Q: The target is the flavodoxin-like domain of coenzyme F420H(2) oxidase from Methanothermobacter thermautotrophicus.

Target sequence: VTVIYDTMHHSTAMMAHAIAEGAMSEGADVRVYYLHEDDRSEIVKDILDSHAIALGAPAIYDEPYPSVGDLLMYLRGLKFNRTGQRRAMVFGSMGGRGGATGTMQKLLADAGFDVMEADEIYYVPNNEELDACFEAGRRLA

Starting minibinder: GILTVIVNLKSEEGEEYNYEFTGEKEDIVIDHVFSDIFEDLLPKAAKKIKKYFEKNPDLSEEEKEEYKKKERKKFRALTRDAYQQLVKIEEENQ

This is the structural model for those sequences.
């Protein structure tokens, strides 16, 4: 499982690690990447070697955060393993906005991921919502 | 300049965790520091749970899940405290 996030205000880091904790509890190998500072070549390599990914972005715009959009365009250009066995989820501080979330889900689907339904999209939260991120990480594994 | 980031944590049971990271100020990324702390703490939390089950072999599956849930809540409180300290350090050094 590969968890990738970017953030403007640090809140998304706790969500990313709660998802990772949930996936690890099911026995998955998990790596967490901070997209802004980490090597994109390594991120892409781990994505392609993973059966599942989680992608997090800030809830500021109706469009994907620029670094996330750049990653999604790169993944769309790759033509690996079109089996539909790679799962994806979207998370972040995009609470209820829908536009950027829907765009990220569509771009992941176009890249060949089996994207989790909107009901499983997780947003920046209190402790109860971090528990939901943990449970989503368990399901993603 | 050189920045030393110090994070001190204390569990509900009184266990202490102390972390120190030193580097050039512009090279310190608090999200990477947080990930390092998280990766150190997580195996320790898992080991604590394992030891508890070894000492209490007659626990039901329901009792085991309740203990795991309680320990996850404590773990999350520790990691939140760590992250909040890191955010404060970042804000003070901008």

A: All structures and effects here come from computation, not from experiment.

Q: What does Leu42Tyr do in the binder's first helix?

A: Predicted affinity is far higher. The starting design has no reliable placement on the target, whereas this variant settles with Tyr42 against target Glu21 and Met24. The larger ring probably covers that patch better than leucine can. The substitution is kept.

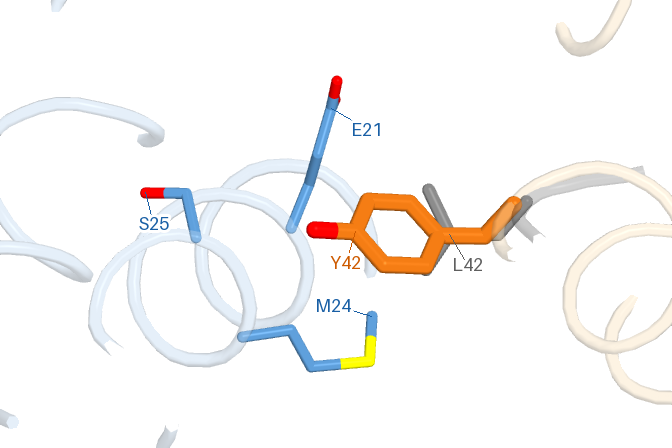
Leu42Tyr beside target Glu21, Met24 and Ser25, with the old side chain gray, the new one orange and target residues blue. Each close-up shows one of several predicted models, with close polar atoms joined by dashes; only those that persist from model to model count as bonds in the text.

Q: With Tyr42 in place, what about Phe34Ser in the same helix?

A: It is expected to reduce affinity sharply. Phe34 rests on target Met14 and His17, and with serine no dependable binding mode emerges. A small polar group presumably cannot replace the ring's hydrophobic contact.

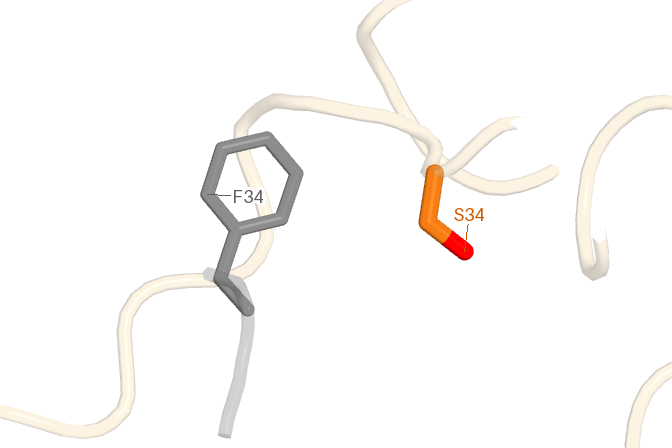
Phe34Ser, with the old binder laid onto the new pose.

Q: And Ser35Glu, next door?

A: Predicted affinity is far lower. Ser35 hydrogen-bonds to target His17, while glutamate leaves the binder's position uncertain. There may be too little room for a long, charged side chain.

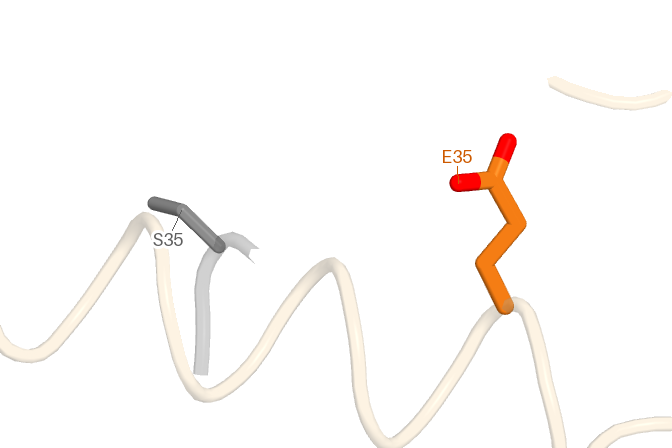
Ser35Glu, with the earlier binder superimposed on the variant's pose.

Q: How does His32Lys, also in the first helix, compare?

A: Its predicted affinity is lower. His32 lies against target Glu37 and Asp38, hydrogen-bonding to the latter. Lysine forms a salt bridge with Asp38 and also reaches target Tyr34, but among other shifts, binder Asp31 loses target Tyr5 and binder Phe34 loses target Met14. Those losses may outweigh the charge pairing.

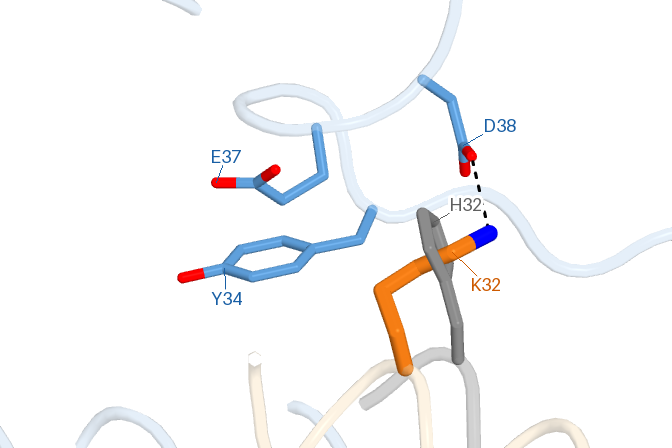
His32Lys with target Tyr34, Glu37 and Asp38.

Q: What happens with Val29Arg, in a binder loop?

A: This is expected to reduce affinity. Valine touches target Tyr34 and Glu37, whereas arginine makes a salt bridge to Glu37 and leaves the tyrosine. Water competes for charged groups, so the bridge may not repay the lost nonpolar contact.

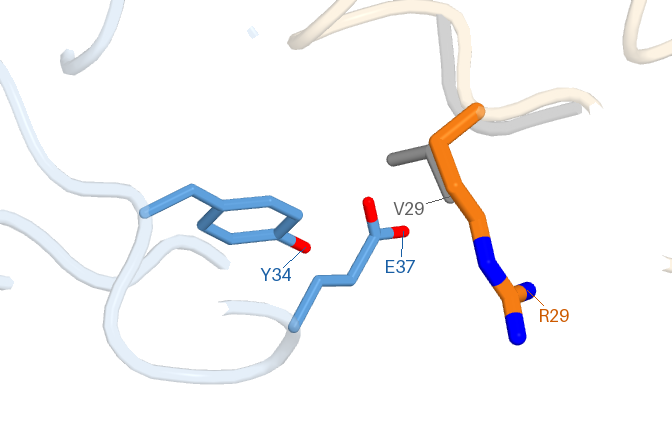
Val29Arg with target Tyr34 and Glu37.

Q: In the binder's second helix, what does Tyr83Asn do?

A: Predicted affinity is essentially unchanged, and Tyr83 stays. Tyrosine hydrogen-bonds to target His10 and covers His10, Ala13 and Met14, of which asparagine retains only Met14. Binder Ile30 and Asp31 pick up contacts with target His10, which may compensate.

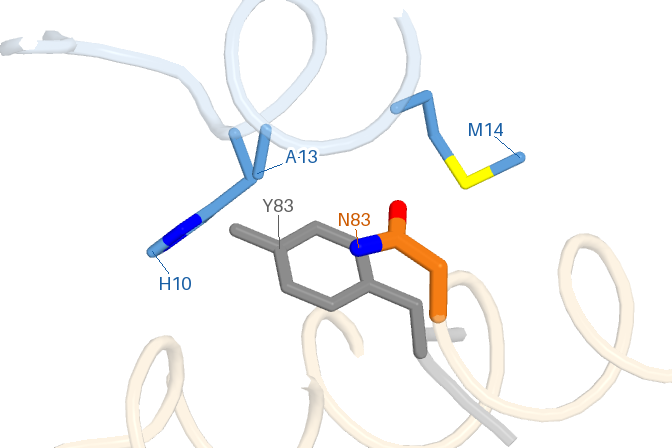
Tyr83Asn with target His10, Ala13 and Met14.

Q: And Val87Gln, a turn further along?

A: Predicted affinity is probably lower. Both side chains touch target His10, and the mixed gains and losses elsewhere offer no clear explanation.

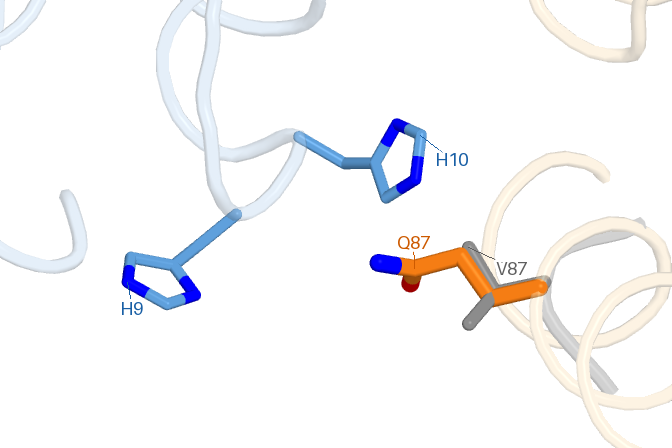
Val87Gln near target His9 and His10.

Q: Back at binder position 42, what about Tyr42Asn?

A: A large reduction in affinity is expected. Without the ring against target Glu21 and Met24, the binder can no longer be placed with confidence. Since leucine and asparagine both fare poorly, a broad aromatic surface seems to matter here.

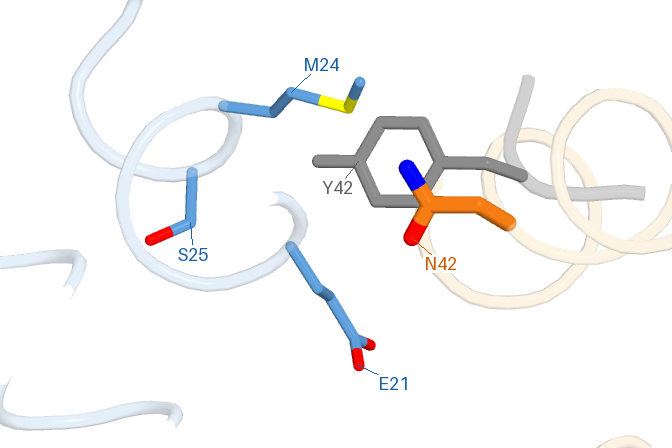
Tyr42Asn with target Glu21, Met24 and Ser25.

Q: What is the effect of Arg80Ile in the second helix?

A: It is expected to enhance affinity. Arginine hydrogen-bonds to the backbone of target Pro125, while isoleucine only grazes target Met14, Asn127 and Leu130. Such light contact explains little, though a compact, uncharged residue may suit these partly hydrophobic surroundings. Ile80 joins Tyr42 in the best design so far.

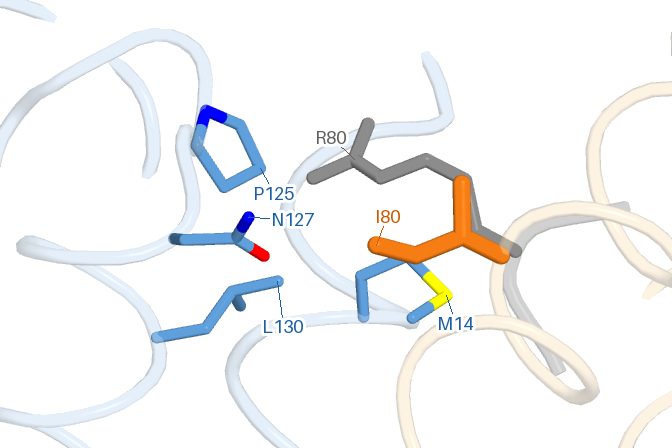
Arg80Ile among target Met14, Pro125, Asn127 and Leu130.

Q: On that background, how does Arg72Ala in the same helix fare?

A: Predicted affinity is far lower. Both residues contact target Phe134, but a methyl group offers an aromatic ring much less surface than arginine does. Binder Asp31, His32 and Glu90 also each lose a contact, so the interface may shift more widely.

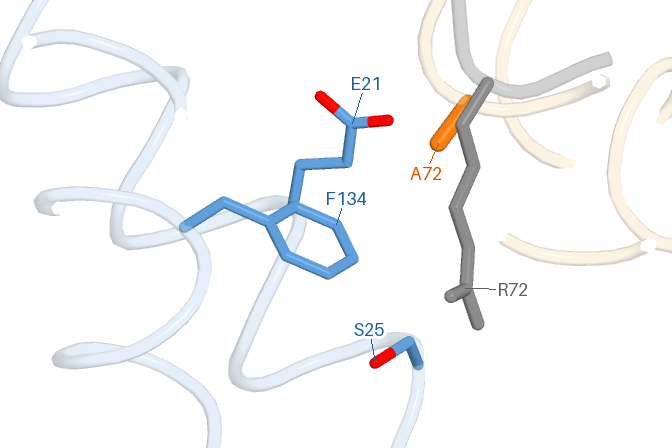
Arg72Ala with target Glu21, Ser25 and Phe134.

Q: What about Phe75Tyr, one turn on?

A: The added hydroxyl is expected to reduce affinity greatly. Phe75 sits against target Glu21, and the tyrosine variant has no well-defined bound arrangement. The hydroxyl might crowd the site or be buried without a partner.

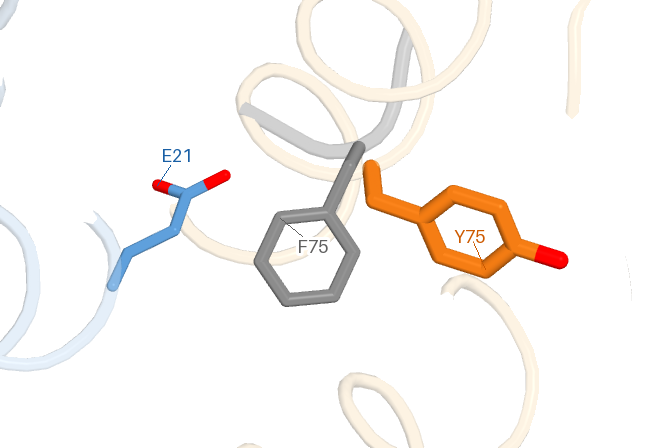
Phe75Tyr beside target Glu21.

Q: And Phe38His, in the first helix?

A: Predicted affinity is lower. Phenylalanine spans target His17, Glu21 and Met24. Histidine gains a hydrogen bond to Glu21 but gives up Met24, and binder Phe34 slips off target Met14. Hydrophobic coverage appears to be worth more than the new bond.

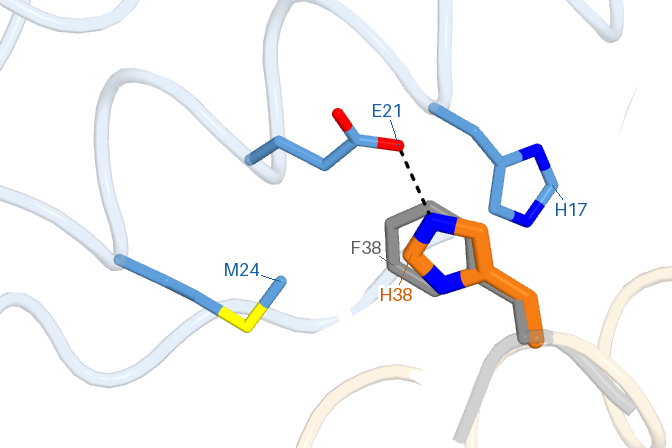
Phe38His with target His17, Glu21 and Met24.

Q: What does Tyr83Met do in the second helix?

A: It lowers predicted affinity. Methionine still touches target His10 and Met14, but misses Ala13 and lacks tyrosine's hydrogen bonds to the side chain and backbone of His10. New contacts from binder Ile30 and Asp31 to that histidine apparently fall short of replacing them.

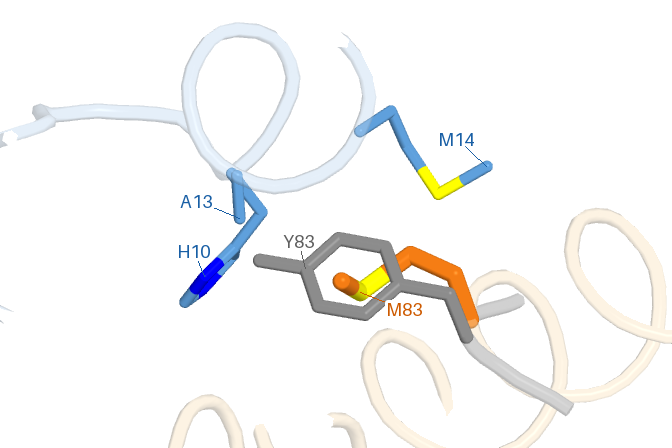
Tyr83Met with target His10, Ala13 and Met14.

Q: How about Glu39Phe, in the first helix?

A: Predicted affinity is higher. Glutamate has no lasting contact with the target, whereas phenylalanine lies on target Met24 and Val32, plausibly extending the hydrophobic patch formed by binder Phe38 and Tyr42. Phe39 is carried forward.

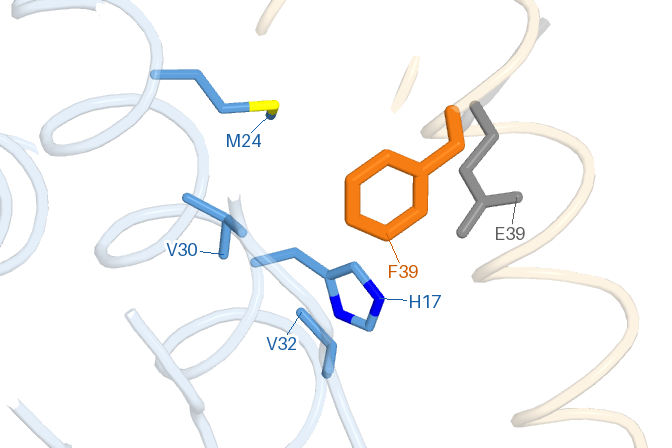
Glu39Phe with target His17, Met24, Val30 and Val32.

Q: With Phe39 added, what does Tyr83Val do?

A: It is expected to reduce affinity relative to the best design so far. Valine keeps target Met14 but loses Ala13 and every interaction with His10. Asparagine shed similar contacts without a penalty in an earlier background, so these losses may be only part of the reason.

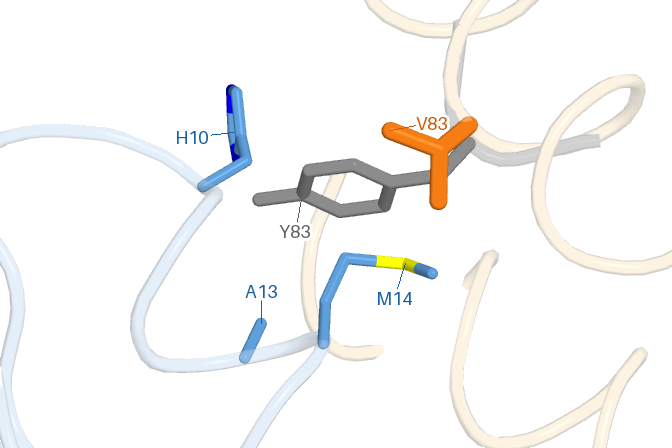
Tyr83Val with target His10, Ala13 and Met14.

Q: Which design comes out best overall?

A: The one carrying Glu39Phe/Leu42Tyr/Arg80Ile. Its predicted affinity is far higher than the starting design's, and its interface is modelled with moderate confidence.

Its sequence: GILTVIVNLKSEEGEEYNYEFTGEKEDIVIDHVFSDIFFDLYPKAAKKIKKYFEKNPDLSEEEKEEYKKKERKKFRALTIDAYQQLVKIEEENQ

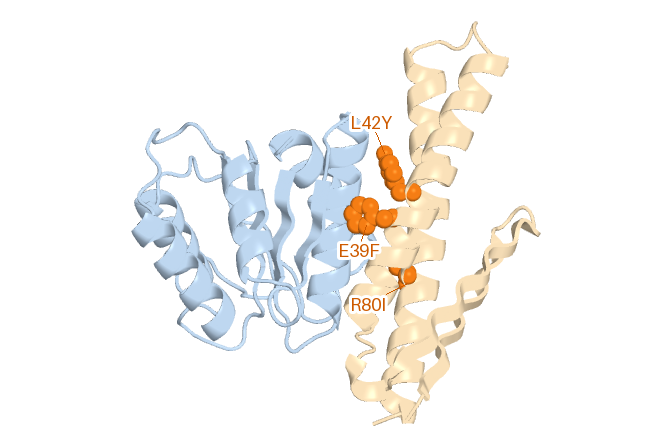
The final complex, with the target pale blue, the binder pale orange and the side chains that differ from the start as orange spheres.

Q: What does this target want from a binder?

A: The predictions favor an aromatic face on the binder's first helix: Phe34 on target Met14 and His17, and Phe38, Phe39 and Tyr42 around target Met24, reaching Glu21 or Val32. Alongside these, they favor a small Ser35 bonding to target His17, with Val29 and His32 facing the target's Tyr34, Glu37 and Asp38 patch.

On the second helix, they favor the long Arg72 against target Phe134, the hydroxyl-free Phe75 against target Glu21, nonpolar isoleucine over arginine at 80, and probably valine at 87. Binder Tyr83, bonded to target His10, is preferred to methionine or valine, although asparagine is tolerated in the one background tried.

They disfavor shrinking the side chains at binder positions 34, 42 and 72, putting glutamate at 35, making the rings at 38 and 75 more polar, and trading existing contacts for salt bridges at 29 and 32.